# Redesigning a minibinder against a DUF551 domain-containing protein

The target is a DUF551 domain-containing protein from Lachnospiraceae.

Target sequence: MQELEKILEEIDKEIAKERVICEDLEDTPGWRLYEKTMNRAKDIIRKHMNGGWIPCEKRMPDKEEYCGGDSRGIPWLKRLEIAYMTDTVEYIHGCYDGCKWFDKRYGKIENVIAWKIHEPYHPERRR

Starting binder sequence: GSEEKREMIVDKAKEVREELRSKGVDPEIYAIPDGELPDVIIVVPKEYDDIKRRLERFVEEVKQ

Computed backbone of the complex, before any changes:
Amino acid sequence: MQELEKILEEIDKEIAKERVICEDLEDTPGWRLYEKTMNRAKDIIRKHMNGGWIPCEKRMPDKEEYCGGDSRGIPWLKRLEIAYMTDTVEYIHGCYDGCKWFDKRYGKIENVIAWKIHEPYHPERRR
Amino acid sequence: GSEEKREMIVDKAKEVREELRSKGVDPEIYAIPDGELPDVIIVVPKEYDDIKRRLERFVEEVKQ
């Protein structure tokens, strides 16, 4: 756990060094590829760190993480895994709407400390 | 079946949204996962709570 955090910090330092070197090139395809690749590497590390959990104090979900588009014009909120604190850490699946965490049966969920994206199943591609 | 009920819920949500838009209100409206059938969340000013409750009741009735 602590070792993976150090690795993420080192990657961030490398990105920061490269950003200084490439300051005038930030909008180039080369920079975009580099940034995309480094962010992908960080995501791989995060999956192995805390099981993919993201502390709320670090960041809350953005729009694309808590809401999917529906081509029929009604956006669908995504199911997220939620960790919240009572006397102990408790877990529930639920939604985030940009302001609050909730579940239909439980209602509003207080003291949320971490969340995790539930990755969708990827059906096999057809020819 | 469940697919028909899902379509009923989404269609009603769209109808309610258009009704509110005709009154000058653009509500925040979302479907949320709830088993095979979605639930719906709609955020409107208090003046339109009747319309919000009507949608919520419709969804409950479809799910029974």

The structures here are computed models, and every verdict on binding comes from computed interface scores, not from experiments.

## Y30F + A31I

These neighbours sit on the binder's first strand. Introducing Y30F + A31I gave a predicted improvement in binding, and the double mutant became the new baseline. Tyr30 had packed against the target's Pro75 and Leu77. Phe30 kept both and also reached the target's Asp97 and Phe102. Ala31 had paired backbone to backbone with Pro75 and Leu77 while its small side chain touched Trp76. Ile31 kept all of that and added Ile74. The larger hydrophobic side chain at 31 probably covers more of the target's greasy surface, but the pose also shifted, and the two mutations were not separated.

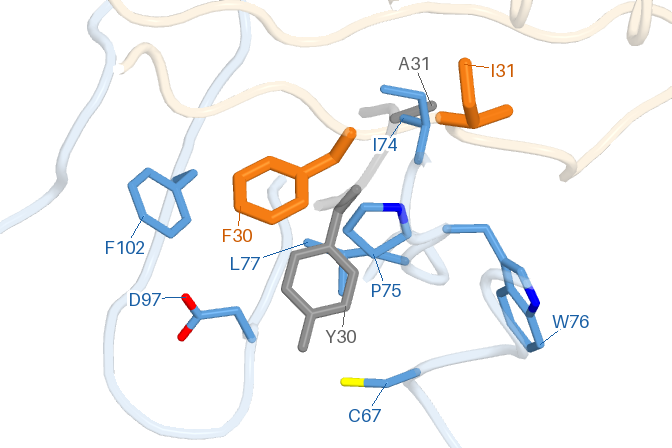
Y30F and A31I near the target's Ile74, Pro75, Trp76, Leu77, Asp97 and Phe102, with old side chains in gray, new ones in orange and target residues in blue. Dashes in these pictures mark polar contacts in a single prediction; only those that persist from model to model count as bonds in the text.

## F30L + D34N + V43A

Phe30 was now an aromatic contact on strand 1, Asp34 a loop residue in a salt bridge with the target's Arg79, and Val43 a strand 2 residue packed on the target's Phe102 and Gly107. For binding to the target, F30L + D34N + V43A was predicted to be harmful, so the baseline stayed as it was. The model did not place this mutant reliably, which leaves its new contacts unreadable. The changes removed an aromatic ring, a negative charge and some hydrophobic bulk, and losing any of these could plausibly hurt. The result cannot say which mattered.

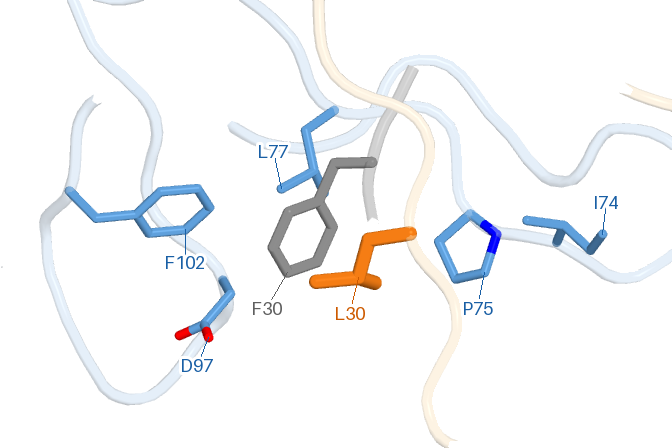
F30L beside the target's Ile74, Pro75, Leu77, Asp97 and Phe102.

## E3P + I32P

Applied to the baseline, E3P + I32P yielded a far looser predicted binder, and it was not carried forward. Glu3, on helix 1, had no steady contact with the target. Ile32, on strand 1, packed on the target's Arg79. Again there was no dependable pose to read. Proline lacks the backbone N–H that strands and helices use for hydrogen bonding, so a likely explanation is that it disturbed the binder's own structure, with strand 1 the more worrying place because it lies against the target.

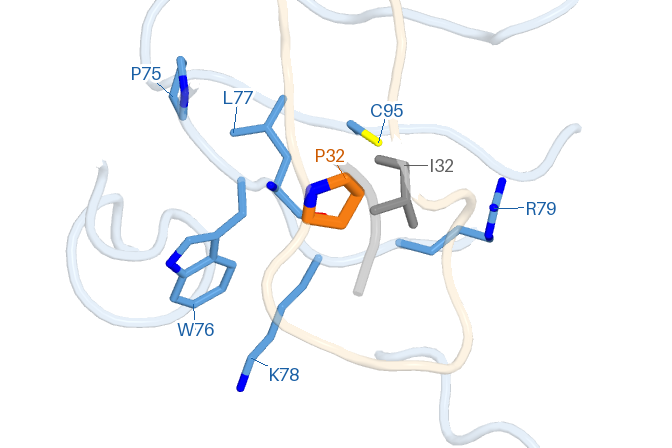
I32P, laid onto the earlier design's pose, near the target's Pro75, Trp76, Leu77, Lys78, Arg79 and Cys95.

## K14Y + V43E

The mutant carrying K14Y + V43E was predicted to bind better than the baseline, and it took over that role. On helix 1, the side chain of Lys14 had hydrogen-bonded to the backbone of the target's Arg72 and packed on Arg72 and Ile74. Tyr14 kept only the packing on Arg72. On strand 2, Val43 gave up Phe102 and Gly107, and Glu43 came just within reach of the target's Lys100. The pose moved too, and the binder's Asp11 gained a salt bridge with Arg72. Both mutations make the binder less positive near positive target residues, which may be why the trade paid off.

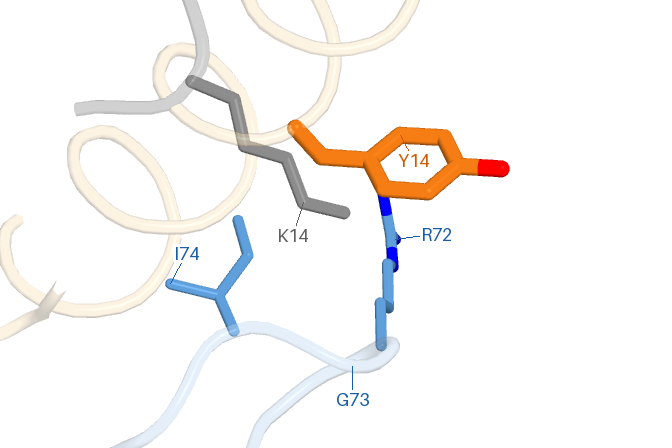
K14Y next to the target's Arg72, Gly73 and Ile74.

## E18D + I32L

With E18D + I32L, the binder's predicted interaction with the target was weaker than the baseline's, so the baseline held. Residue 18, on helix 1, had no steady contact before or after. In the shifted pose, Ile32 packed on the target's Leu77, Cys95, Phe102 and Lys104, whereas Leu32 kept only Leu77 and Phe102. On helix 1, Tyr14 gained contacts with Ser71 and Ile74, but Arg6 lost Trp76 and Arg17 lost its hydrogen bond to the backbone of Gly73. Leucine is as greasy as isoleucine but shaped differently, and it may fill this spot less well.

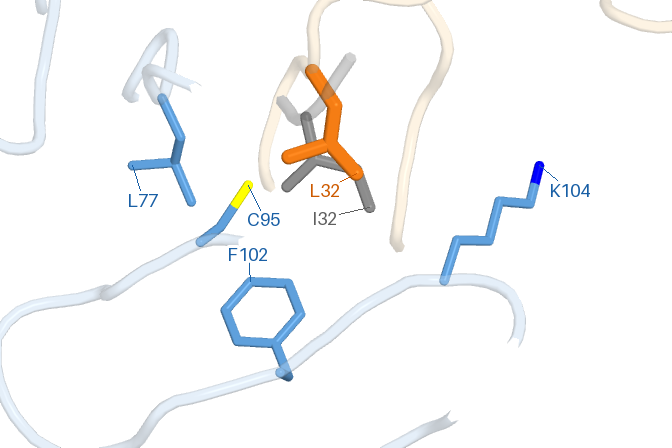
I32L facing the target's Leu77, Cys95, Phe102 and Lys104.

## I29L + D34E

This pair compared unfavorably with the baseline in the predictions and was dropped. At the start of strand 1, Ile29 packed on the target's Ile74, and Leu29 did the same. In the loop, Asp34 had only grazed the target's Arg79, while the longer Glu34 formed a salt bridge with it. Neighbouring Pro33 lost its own packing on Arg79. A salt bridge gained alongside a poorer prediction is a useful caution: the contacts do not explain this result.

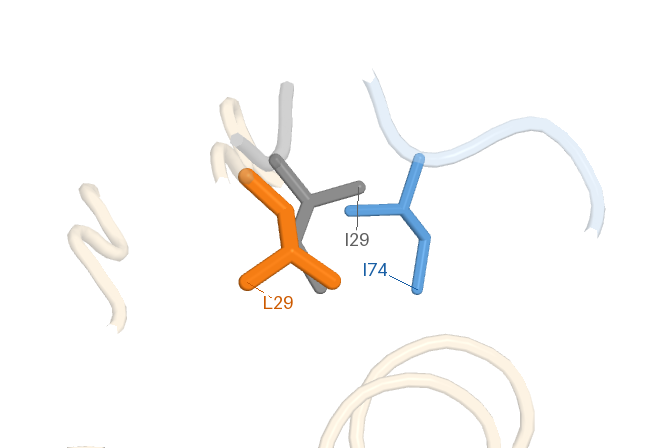
I29L against the target's Ile74.

## I32L + E36D

For binding to the target, I32L + E36D was predicted to be harmful, and the baseline was kept. Glu36, in the loop, had no steady contact, and neither did Asp36. Leu32 held on to the target's Leu77 and Cys95 but lost Phe102 and Lys104, while Pro33 came away from Arg79. Leucine at 32 had now fared poorly beside two different partners, neither of which touched the target steadily. That points to position 32, though I32L was never tested alone.

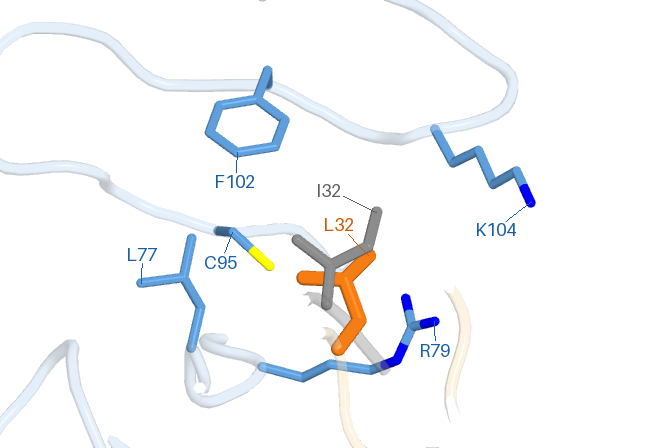
I32L near the target's Leu77, Arg79, Cys95, Phe102 and Lys104.

## A13Y + I31V

Introducing A13Y + I31V produced a steep predicted decline in binding, and the baseline was unchanged. Ala13, on helix 1, had made only slight contact with the target's Ile74. Ile31 packed on Ile74 and Trp76 and paired through its backbone with Pro75 and Leu77. The mutant's pose was too uncertain to show what replaced these contacts. Tyrosine is far bulkier than alanine and may have crowded the helix against the target, while valine offers less hydrophobic surface than isoleucine.

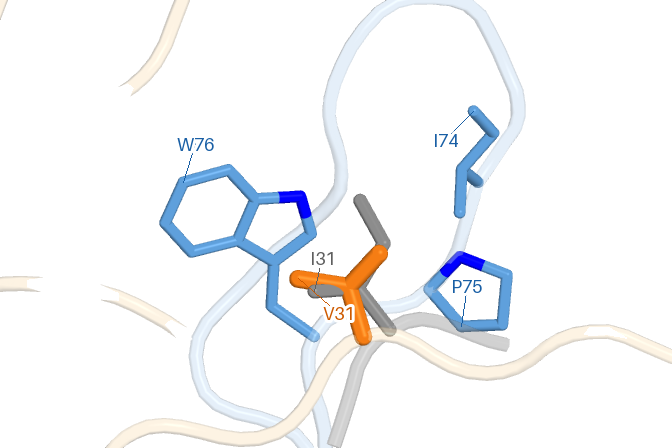
I31V by the target's Ile74, Pro75 and Trp76.

## I31F + L37D + E43K

This triple mutant was predicted to be a much looser binder than the baseline, which stayed in place. Phe31 kept the backbone pairing and the packing on the target's Trp76 but lost Ile74. In the loop, Leu37 had no steady contact, and Asp37 only brushed Arg79. On strand 2, Lys43 formed a salt bridge with the target's Asp97 but also sat close to the like-charged Lys100. That repulsion may have offset the new bridge, though the three mutations cannot be told apart.

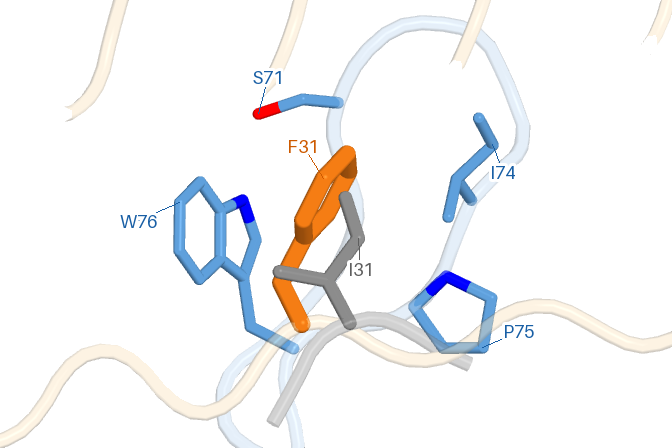
I31F near the target's Ser71, Ile74, Pro75 and Trp76.

## I31E + D39E

I31E + D39E was predicted to be a severe regression from the baseline and went no further. Glu31 retained the backbone pairing and touched the target's Trp76, but no longer packed on Ile74. On strand 2, Glu39 preserved what Asp39 had done, packing on the target's Lys104 and forming a salt bridge with it. With position 39 apparently intact, a likely cause is the charge placed at 31, beside hydrophobic target residues.

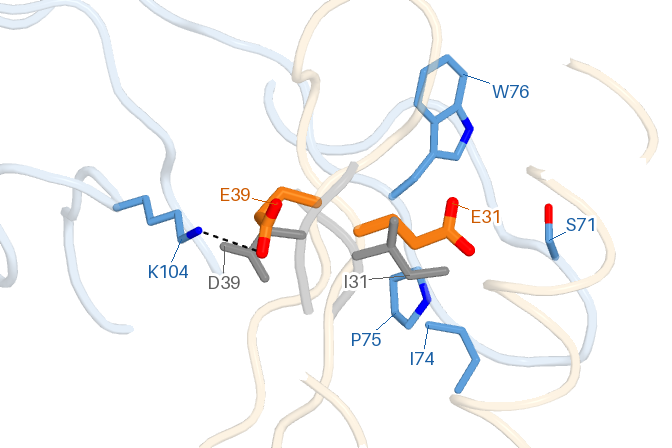
I31E and D39E with the target's Ser71, Ile74, Pro75, Trp76 and Lys104.

## Y14L + F30Y + I41Q

The mutant with Y14L + F30Y + I41Q was predicted to bind better than the baseline and replaced it. Leu14 kept the packing on the target's Arg72 and added Ile74. Tyr30 kept Phe30's packing on Pro75, Leu77 and Asp97, and gained a hydrogen bond to Asp97. On strand 2, Gln41 packed on Phe102, which Ile41 had only grazed. Lys104 changed partners, losing its salt bridge with the binder's Asp39 and gaining one with Glu56 on helix 2. Tyrosine's hydroxyl, a polar partner for Asp97, may have helped, but credit belongs to the trio.

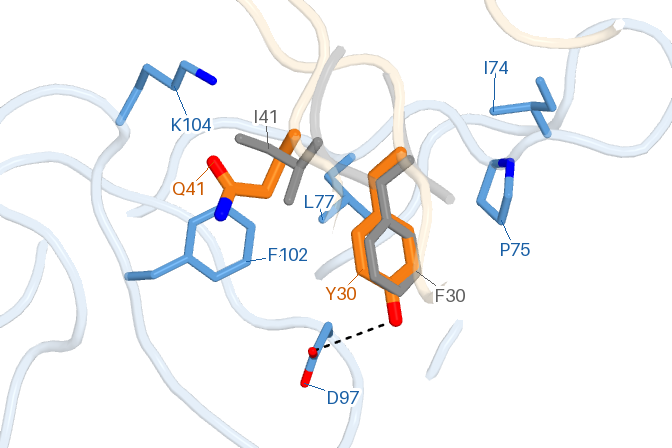
F30Y and I41Q around the target's Ile74, Pro75, Leu77, Asp97, Phe102 and Lys104.

## V40Y + Q41I

Carrying V40Y + Q41I, the binder formed a far weaker predicted interaction than the baseline, which remained. Val40, on strand 2, made a backbone hydrogen bond to the target's Lys104. Tyr40 lost it and merely grazed that residue. Ile41 kept Phe102 and added Lys104. Elsewhere, Glu56 lost its salt bridge with Lys104 as Asp39 regained one, and Pro38 lost Trp76. The bulky tyrosine may have pushed the strand away from its backbone contact.

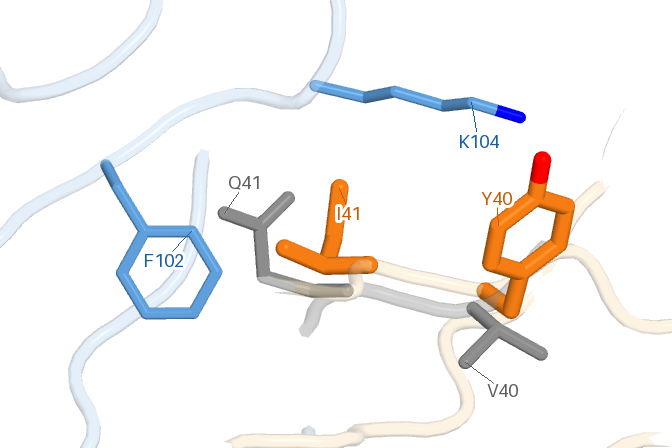
V40Y and Q41I beside the target's Phe102 and Lys104.

## L14Y + I29L

Computationally, the L14Y + I29L mutant compared favorably with the baseline and became the new one. Tyr14 packed on the target's Arg72 but gave up the contact with Ile74 that Leu14 had made. Leu29 packed on Ile74 just as Ile29 had. The one gain was indirect: the binder's Tyr30 now also reached Phe102. These contacts only partly account for the result. I29L had done poorly alongside D34E, so its effect seems to depend on its company.

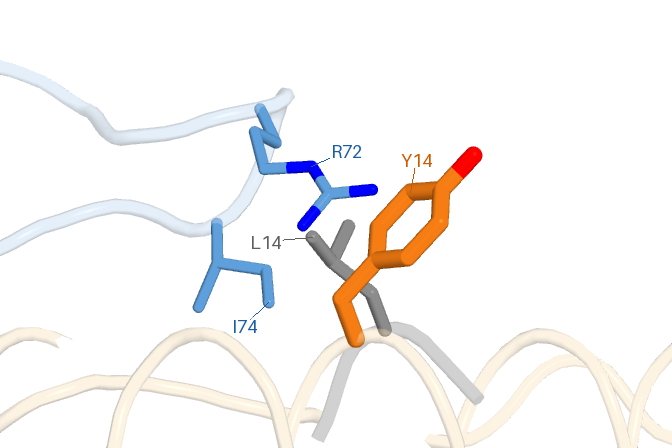
L14Y by the target's Arg72 and Ile74.

## E28Y + D39N

For binding to the target, E28Y + D39N was predicted to be very harmful, so it was set aside. Glu28, on strand 1, formed a salt bridge with the target's Lys100 despite lying near the like-charged Asp97. Tyr28 had no steady contact. Asn39 packed on Lys104, which Asp39 had only brushed, but without a charge. Glu43 took over the bridge to Lys100, while Val40 and Glu56 both lost their bonds to Lys104. Removing two negative charges near target lysines is a plausible cause.

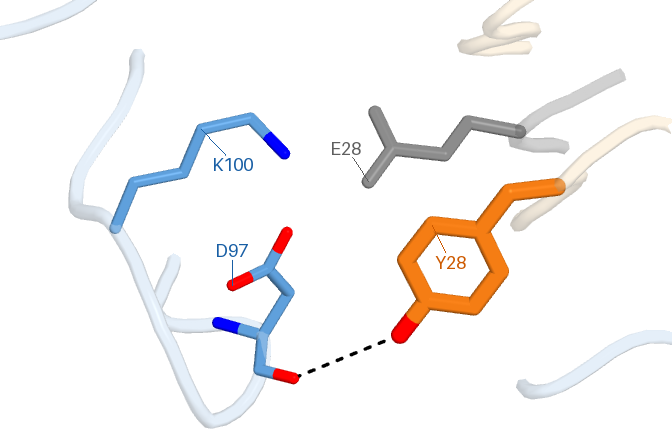
E28Y near the target's Asp97 and Lys100.

## I32V + D34P

Introducing I32V + D34P brought a large predicted decline in binding, and the baseline stood. Val32 kept the target's Phe102 and Lys104 but lost Leu77 and Cys95. Asp34 had barely met Arg79, and Pro34 made no steady contact. Val10 also lost Trp76, and Tyr30 lost Phe102. Valine is smaller than isoleucine, so it probably fills the spot less completely, although the new proline may share the blame.

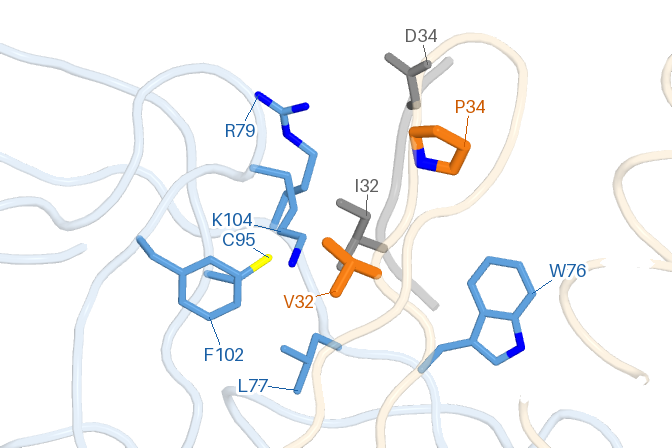
I32V and D34P near the target's Trp76, Leu77, Arg79, Cys95, Phe102 and Lys104.

## L29Y + I31F

L29Y + I31F yielded a far looser predicted binder than the baseline and was rejected. Both new side chains kept the contacts of the old ones: Tyr29 packed on the target's Ile74, and Phe31 on Ile74 and Trp76 with its backbone pairing intact. The damage showed next door, where Tyr30 lost its hydrogen bond to Asp97 and its packing on Phe102. Two bulkier aromatic residues may have displaced the one between them.

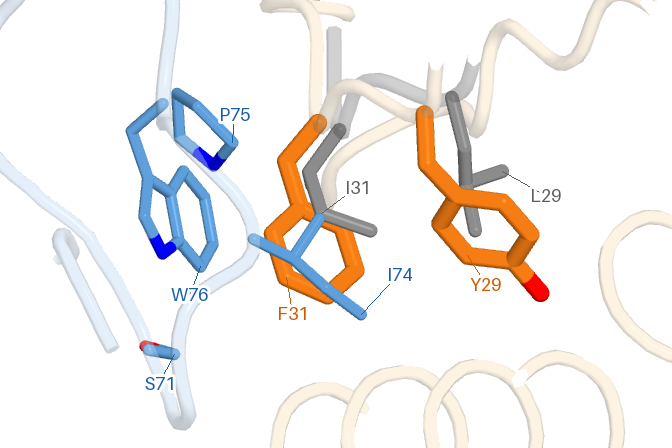
L29Y and I31F against the target's Ser71, Ile74, Pro75 and Trp76.

## The best design

The overall best was the L14Y + I29L mutant, predicted to bind far better than the starting design. It differs from the start by K14Y, I29L, A31I, I41Q and V43E, with position 30 back to its original tyrosine.

Best binder sequence: GSEEKREMIVDKAYEVREELRSKGVDPELYIIPDGELPDVQIEVPKEYDDIKRRLERFVEEVKQ

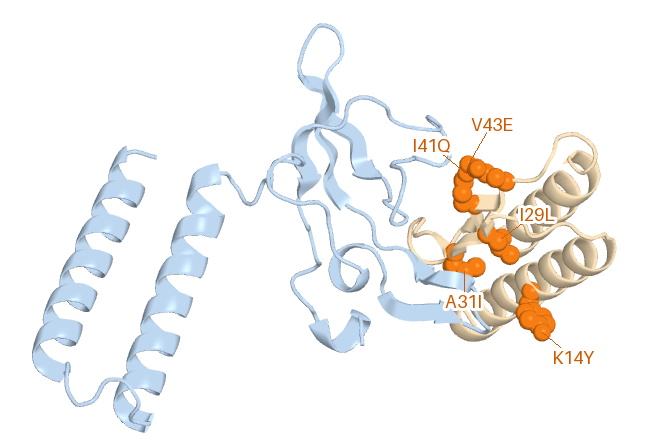
The whole complex, with the target in pale blue, the binder in pale orange and the side chains that differ from the start as orange spheres.

## What this target wants from a binder

The predictions favor a binder whose first strand pairs with the target's Pro75 and Leu77 and carries hydrophobic side chains. Position 31 did best as isoleucine, on Ile74 and Trp76; valine, phenylalanine and glutamate appeared only in mutants that fell far behind. Position 32 also favored isoleucine over leucine, valine or proline. Position 30 suits an aromatic residue, and tyrosine can also bond to Asp97. Position 29 accepts isoleucine or leucine, with tyrosine looking risky.

Around that strand, the target's Arg72, Lys100 and Lys104 favor negative partners, here Asp11, Glu28 and Glu56. Glutamate at 43 looks better than lysine. Position 14 tolerated both tyrosine and leucine against Arg72. On strand 2, a modest side chain at 40 seems wise, to protect the backbone bond to Lys104, and glutamine serves well at 41.

The things to avoid are proline in strand 1, charge at 31, and extra bulk at 13 or 40. Most of these mutations were tested in company, so they are leads rather than rules.